# Designing a nanobody against a DNA binding HTH domain-containing protein

Our target is a DNA binding HTH domain-containing protein from an Acidobacteriota bacterium.

Target sequence: MRNRLEMIIAEMLEMGIRLPLARKDFEKAYLRLALEKNHGHRLATARSLGIHRNTLKNKLVKHRLSAISGNGKGRVRRAGEADSPRRKN

Starting nanobody, numbered sequentially along the chain: EVQLVESGGGLVQTGDSLRLSCAASGSSISGLFAAWFRQAPGKQRELVARVEPDDSTNYADFAKVRFTISRDTAKQTVYLQMSSLRPEDTAVYYCAVLRDFQIYWGQGTQVTVSS

Modelled complex:
Amino acid sequence: MRNRLEMIIAEMLEMGIRLPLARKDFEKAYLRLALEKNHGHRLATARSLGIHRNTLKNKLVKHRLSAISGNGKGRVRRAGEADSPRRKN
Amino acid sequence: EVQLVESGGGLVQTGDSLRLSCAASGSSISGLFAAWFRQAPGKQRELVARVEPDDSTNYADFAKVRFTISRDTAKQTVYLQMSSLRPEDTAVYYCAVLRDFQIYWGQGTQVTVSS
Repeated sequence: MRNRLEMIIAEMLEMGIRLPLARKDFEKAYLRLALEKNHGHRLATARSLGIHRNTLKNKLVKHRLSAISGNGKGRVRRAGEADSPRRKN
Repeated sequence: EVQLVESGGGLVQTGDSLRLSCAASGSSISGLFAAWFRQAPGKQRELVARVEPDDSTNYADFAKVRFTISRDTAKQTVYLQMSSLRPEDTAVYYCAVLRDFQIYWGQGTQVTVSS
């Protein structure tokens, strides 16, 4: 194996993962980690990804990542529904 | 990070049934792609069954009739129900899940089918 990405893809192909799922899972992972790097701040995340904030909003809805929100206001989210209540700085 | 622990293996006789369990911890496996693999001594690892994010299932040809994969999201567990076991089903059985563009594997559970 030349690199880590090729190793992951080889495993996914062995598992029979089809291209649409691989694309979706890659994008979801990328967006989630970008949000984490930007502390949940959507505008900062969009800028770092080189996309418009509305484009990021639509992608977050598509991947069910809208509950991961750092509205930037320090707003406390109810813990029962979101998986990132502690990132509200 | 997802941690997977397989259980339910053991020594059984031809014709017996077993249910393997893959318990997940650390993160939820709801809506994740999951699969069972097996590896017999001296052979390459092979796909047995998989369950898609929408809970649809697919099986290797040797498993289509005799094995059933399922998921219980309340228990965070993936199952492999095996019936009509044969000596050629003897292998270490592994579960795997796709999360964050990474494959997480369990340590495996041994299934040995005697004549």

Every complex we discuss is a computed model, and every binding outcome is a prediction, not a measurement.

## 1. Positions 98 and 102

We begin in the binder's CDR3, changing leucine 98 to valine and glutamine 102 to proline. The pair is predicted to be very harmful. Leu98 originally rests against the target's Met12, Ile17, Leu21 and Asp25, while Gln102 only grazes Ile8. The variant finds no reliable pose. Valine may fall short of that largely hydrophobic patch, or proline may distort the loop.

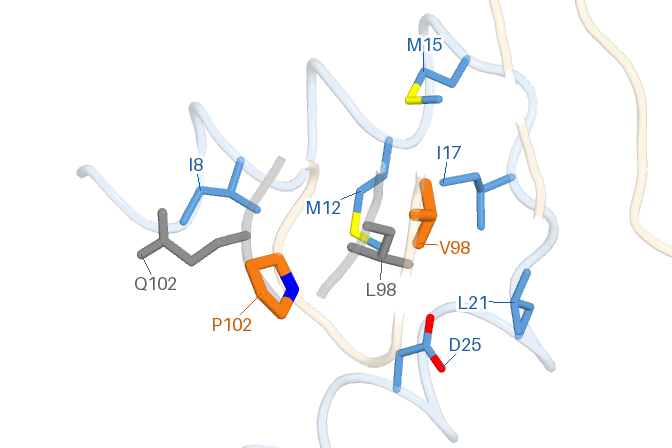
Leucine 98 to valine and glutamine 102 to proline near target Ile8, Met12, Ile17, Leu21 and Asp25, with old side chains gray, new ones orange and target residues blue. The close-ups each come from a single predicted structure, whose polar contacts are dashed; a bond that most other predictions lack is treated as absent in the text.

## 2. Position 99

Back on the starting design, arginine 99 to serine is predicted to be harmless, with no real gain. Both side chains merely brush the target's Asp25, so arginine's charge apparently contributes little. We keep the starting design.

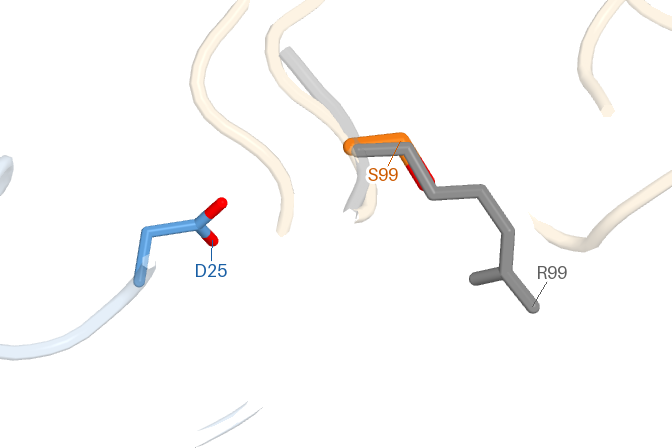
Arginine 99 to serine beside target Asp25.

## 3. Positions 33 and 101

Next come phenylalanine 33 to aspartate, in CDR1, and phenylalanine 101 to glutamate, in CDR3. Together they are predicted to be severely harmful. Phe33 covers the target's Met15, Ile17 and Leu21, and Phe101 nestles among Leu5, Ile8, Met12 and Phe26. With the acids, no convincing pose remains, probably because burying charge against hydrophobic surfaces is costly.

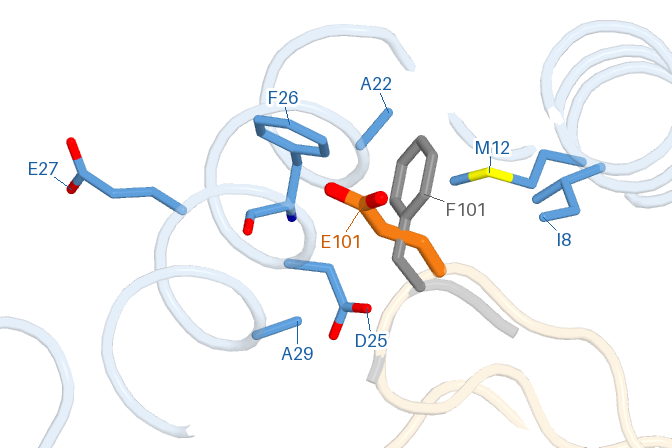
Phenylalanine 101 to glutamate, with the variant laid onto the earlier pose, near target Ile8, Met12, Asp25 and Phe26.

## 4. Positions 98 and 100

What about leucine 98 to tryptophan with aspartate 100 to tyrosine? This combination is predicted to be very harmful. It puts a much larger ring system at Leu98's packing site and removes Asp100's salt bridge to the target's Arg32. The model cannot settle on a pose, and this variant alone cannot tell us which change is responsible.

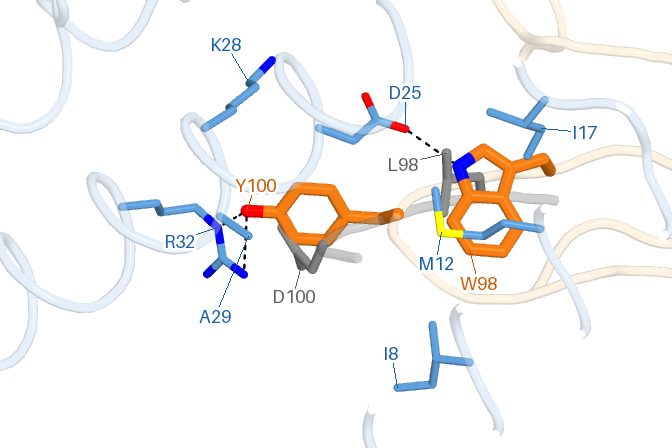
Leucine 98 to tryptophan and aspartate 100 to tyrosine near target Met12, Ile17, Asp25 and Arg32.

## 5. Positions 100 and 101

Changing aspartate 100 to arginine and phenylalanine 101 to tyrosine is predicted to be strongly harmful. Again there is no dependable pose. A positive charge replaces the partner of the target's Arg32, and a hydroxyl is added to the ring that fills the pocket by Met12 and Phe26. Either could be costly.

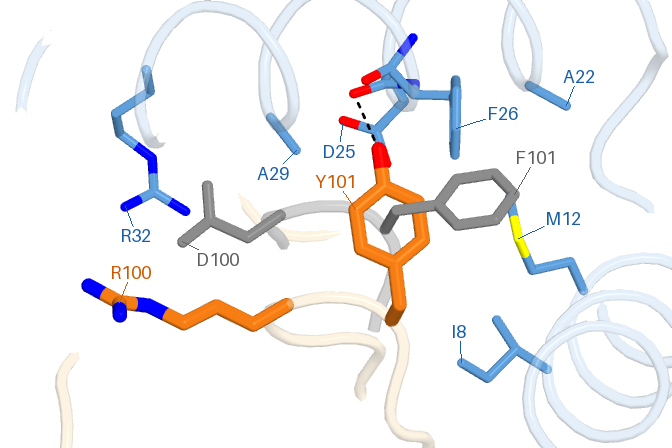
Aspartate 100 to arginine and phenylalanine 101 to tyrosine near target Met12, Phe26 and Arg32.

## 6. Positions 100 and 103

Now we take aspartate 100 to histidine and isoleucine 103 to lysine, a pairing predicted to be very harmful. Ile103 normally lies against the target's Glu11, Met12 and Met15. Lysine's charge may sit badly by the methionines, and histidine cannot keep the salt bridge to Arg32. No credible pose emerges to separate these possibilities.

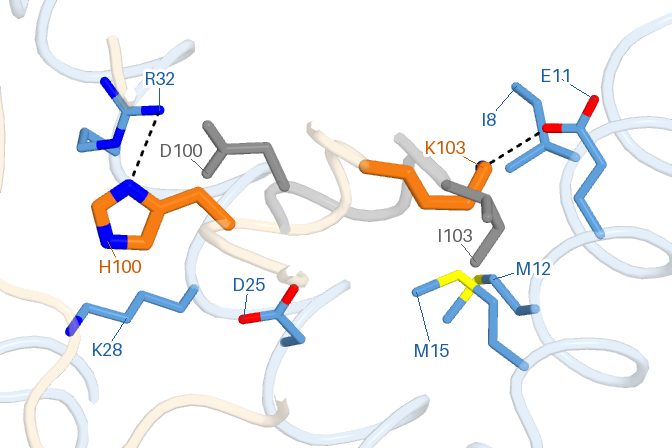
Aspartate 100 to histidine and isoleucine 103 to lysine near target Glu11, Met12, Met15 and Arg32.

## 7. Positions 99 and 103

Arginine 99 to glutamine, together with isoleucine 103 to valine, is predicted to be helpful. Gln99 still only skims the target's Asp25. Val103 keeps Glu11 and Met15 but lets go of Met12. In the binder's framework, Leu47 now reaches the target's Met15, and Trp105 hydrogen bonds to Glu11. Perhaps the smaller valine lets its neighbors settle in, though it is not tested alone. This becomes the running best.

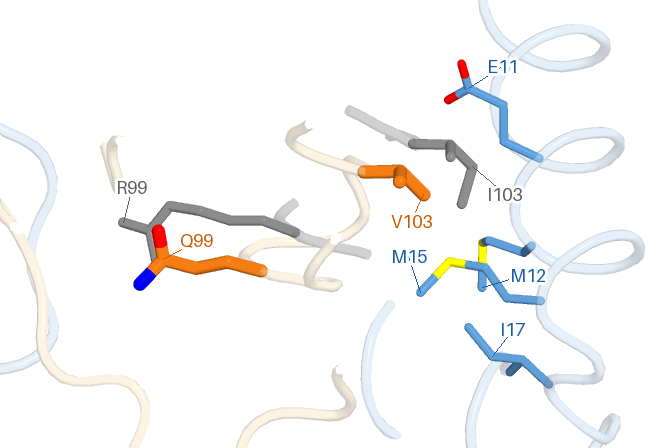
Arginine 99 to glutamine and isoleucine 103 to valine, with target Glu11, Met12, Met15 and Ile17.

## 8. Positions 27 and 103

On that new background, serine 27 to leucine plus valine 103 to leucine is predicted to be harmful. Position 27, in CDR1, makes no lasting target contact either way. Leu103 regains the target's Met12, while the binder's Leu47 loses Met15 and Trp105 picks it up. Extra bulk at 103 may disturb the fit, but the contacts give no clear explanation.

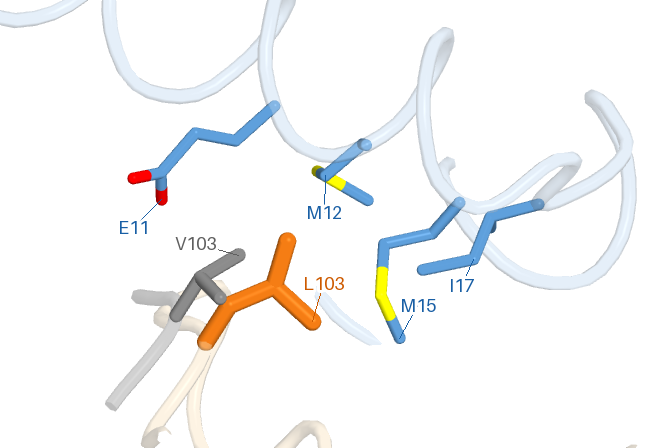
Valine 103 to leucine near target Glu11, Met12, Met15 and Ile17.

## 9. Positions 33 and 99

Here we change phenylalanine 33 to leucine and glutamine 99 to asparagine. The effect is predicted to be harmless, essentially a tie. Leu33 holds the target's Ile17 and Leu21 but loses Met15, whose backbone gains a hydrogen bond from the binder's Arg50. Position 99 stays peripheral. A ring at 33 seems dispensable, though the running best stands.

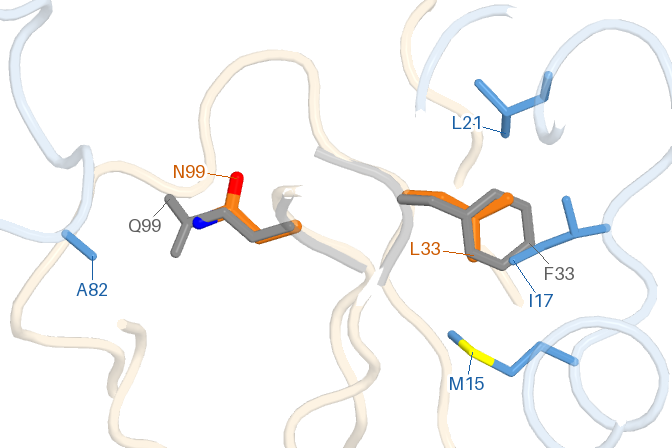
Phenylalanine 33 to leucine and glutamine 99 to asparagine, with target Met15, Ile17 and Leu21.

## 10. Position 35

A single CDR1 change, alanine 35 to phenylalanine, is predicted to be severely harmful. Alanine just grazes the target's Met15. Phenylalanine reaches Ile17 and Leu21, but the binder shifts. Despite new contacts elsewhere, its Phe33 loses the target's Met15 and Ile17, and its Phe37 loses Glu14. There appears to be no room for this ring in the original pose.

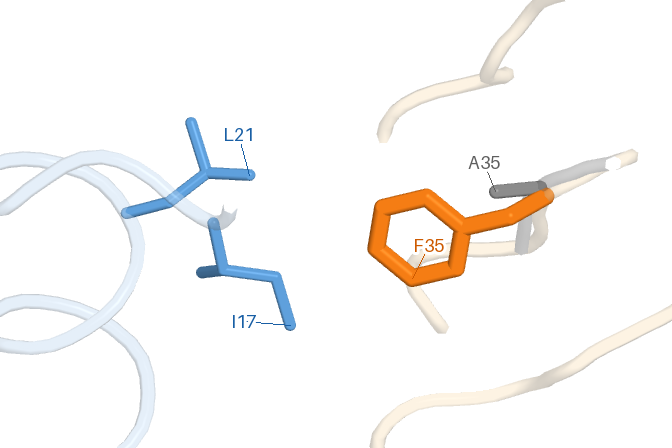
Alanine 35 to phenylalanine, with the old binder laid onto the new pose, near target Ile17 and Leu21.

## 11. Positions 28 and 96

We try serine 28 to glycine and alanine 96 to leucine, which together are predicted to be harmful. Position 28 stays clear of the target. At the base of CDR3, Leu96 presses on the target's Met15, which alanine only brushes. Some neighbors gain contacts, but the binder's Phe33 and Leu47 lose Met15, and Phe37 loses Glu14. Leucine may be crowding out useful packing.

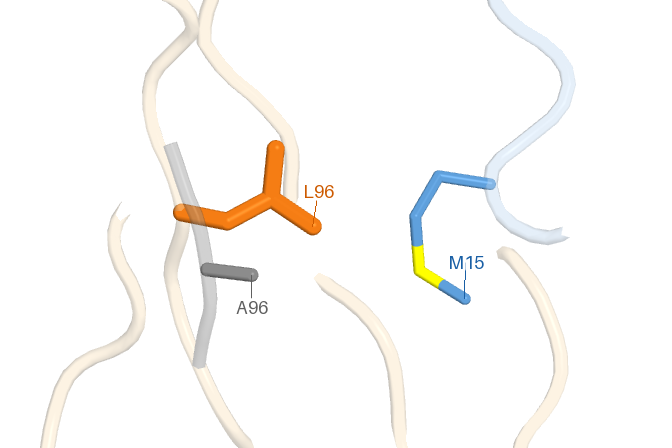
Alanine 96 to leucine beside target Met15.

## 12. Positions 50 and 101

Arginine 50 to lysine, in CDR2, comes with phenylalanine 101 to tyrosine, and the result is predicted to be very harmful. Arg50 lies against the target's Gly16, near the like-charged Arg18, whereas Lys50 hydrogen bonds to Gly16's backbone. Tyr101 keeps much of phenylalanine's packing but trades the target's Leu5 for Ala22. Both variants carrying Tyr101 fare badly, hinting that this pocket dislikes a hydroxyl, although neither isolates it.

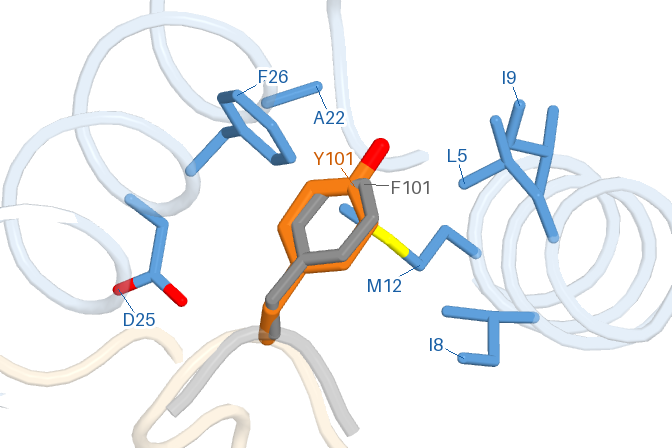
Phenylalanine 101 to tyrosine among target Leu5, Ile8, Met12, Ala22 and Phe26.

## 13. Position 100

On its own, aspartate 100 to tyrosine is predicted to be helpful. The salt bridge goes, but the ring lies across the target's Lys28, Ala29 and Arg32, and the residue's backbone hydrogen bonds to Asp25. Lysine and arginine have long aliphatic stems, and covering them is apparently worth more than the charge pair. That makes Trp98 the likelier problem in variant 4, though the background differs. We have a new running best.

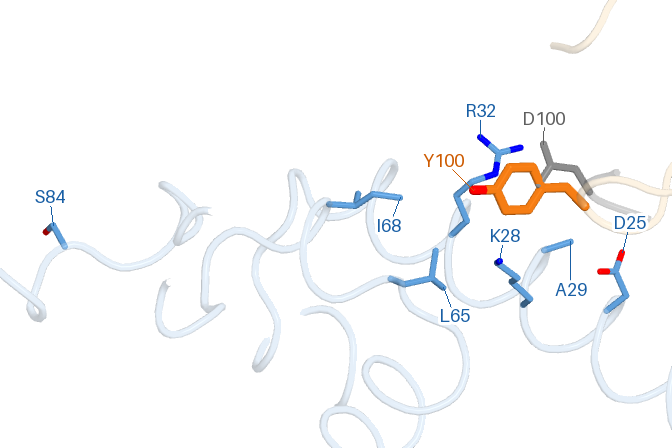
Aspartate 100 to tyrosine near target Asp25, Lys28, Ala29 and Arg32.

## 14. Position 53

In CDR2, proline 53 to tyrosine is predicted to be harmless, leaving things about level. Both residues rest on the target's Leu21. Elsewhere, the binder's Ala96, Val103 and Trp105 gain packing on the target's Met15, Met12 and Glu11, respectively, without evident benefit. We stay with proline.

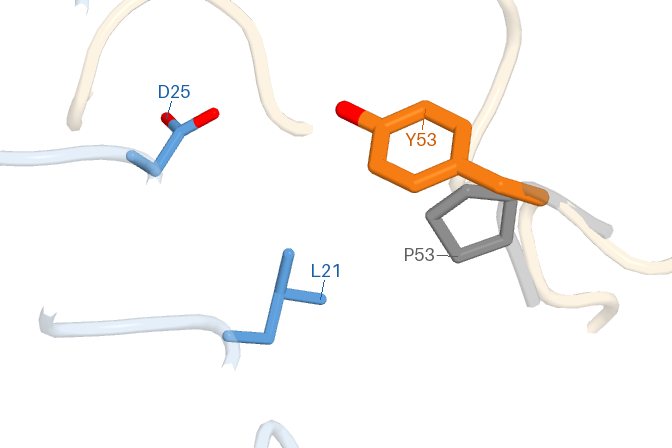
Proline 53 to tyrosine near target Leu21 and Asp25.

## 15. Positions 33 and 100

Take phenylalanine 33 to methionine with tyrosine 100 to histidine, and the outcome is predicted to be harmful. Met33 preserves the contacts with the target's Met15, Ile17 and Leu21. His100 touches and hydrogen bonds to Arg32, but gives up Lys28, Ala29 and the backbone bond to Asp25. That smaller footprint is the likelier cause.

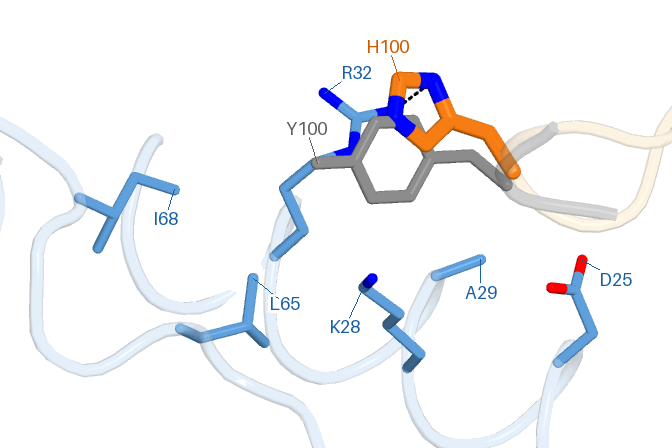
Tyrosine 100 to histidine near target Asp25, Lys28, Ala29 and Arg32.

## 16. Positions 33 and 99

Changing phenylalanine 33 to glutamine and glutamine 99 to serine is predicted to be helpful. Gln33 still packs against the target's Ile17 and Leu21, and now hydrogen bonds to Met15's backbone. A neutral amide can plausibly satisfy an exposed backbone group without burying a charge. Ser99 hardly meets Asp25, and the peripheral gains of variant 14 reappear. This points toward Gln33 without isolating it, and both changes enter the running best.

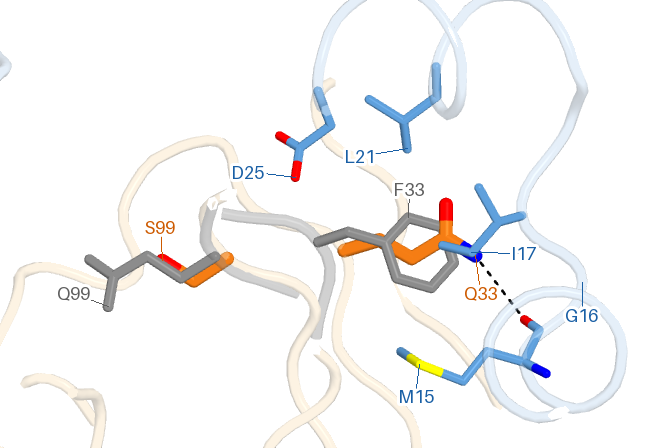
Phenylalanine 33 to glutamine and glutamine 99 to serine near target Met15, Ile17, Leu21 and Asp25.

## 17. Positions 33 and 50

We pair glutamine 33 to tyrosine with arginine 50 to leucine. This variant is predicted to be strongly harmful. Tyr33 retains the bond to the target's Met15 backbone and adds packing there. Leu50 escapes the like charge of Arg18 but loses Gly16 and makes no consistent contact, while the binder's Trp105 loses its packing on the target's Glu11. Arg50 may matter more than its awkward neighbor suggests, or tyrosine may fit poorly.

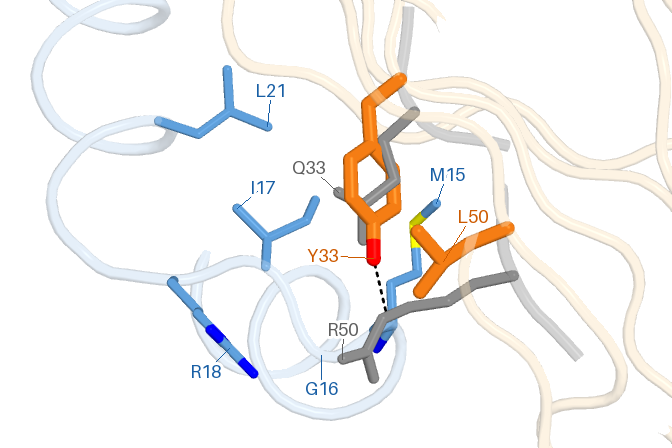
Glutamine 33 to tyrosine and arginine 50 to leucine near target Met15, Gly16, Ile17, Arg18 and Leu21.

## 18. Position 100

Tyrosine 100 to lysine is predicted to be very harmful. In the running best, tyrosine spans the target's Lys28, Ala29, Arg32 and Leu65. Lysine keeps only Arg32, sets a positive charge beside it, and loses the backbone bond to Asp25. The binder's Trp105 also lets go of the target's Glu11. Lost packing and repulsion probably both contribute.

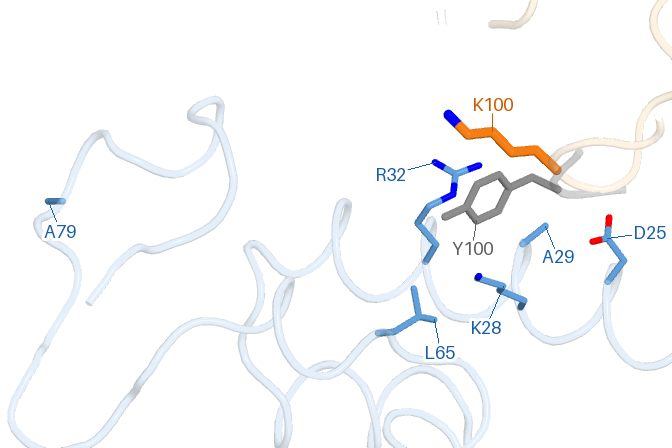
Tyrosine 100 to lysine near target Asp25, Lys28, Ala29, Arg32 and Leu65.

## What this target wants

The overall best is variant 16, which carries Gln33, Ser99, Tyr100 and Val103. It has a confidently modeled interface and is predicted to be far better than the starting design.

Final sequence: EVQLVESGGGLVQTGDSLRLSCAASGSSISGLQAAWFRQAPGKQRELVARVEPDDSTNYADFAKVRFTISRDTAKQTVYLQMSSLRPEDTAVYYCAVLSYFQVYWGQGTQVTVSS

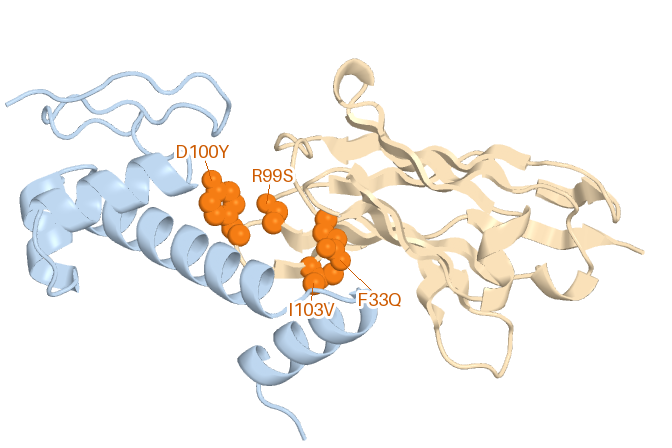
The final complex, with the target pale blue, the binder pale orange and side chains that differ from the start as orange spheres.

The predictions favor a hydrophobic CDR3 core. The binder's Leu98 covers the target's Met12, Ile17 and Leu21, its Phe101 fills the pocket lined by Leu5, Ile8, Met12 and Phe26, and a compact Val103 sits by Met15. They favor tyrosine at 100, spread over the target's Lys28, Ala29 and Arg32, with the backbones of binder residues 100 and 101 bonding to Asp25.

At 33, the best model uses a neutral glutamine that both packs and hydrogen bonds. Around the edge, the binder's Arg45, Glu52 and Glu1 pair with the target's Glu14, Arg18 and Arg32, respectively, and Trp105 bonds to Glu11. Positions 53 and 99 appear tolerant.

The predictions argue against a positive charge at 100 and a large ring at 35. On evidence from paired changes, they also discourage bulk at 96, charge at 33, 101 or 103, and replacing Arg50, Leu98 or Phe101.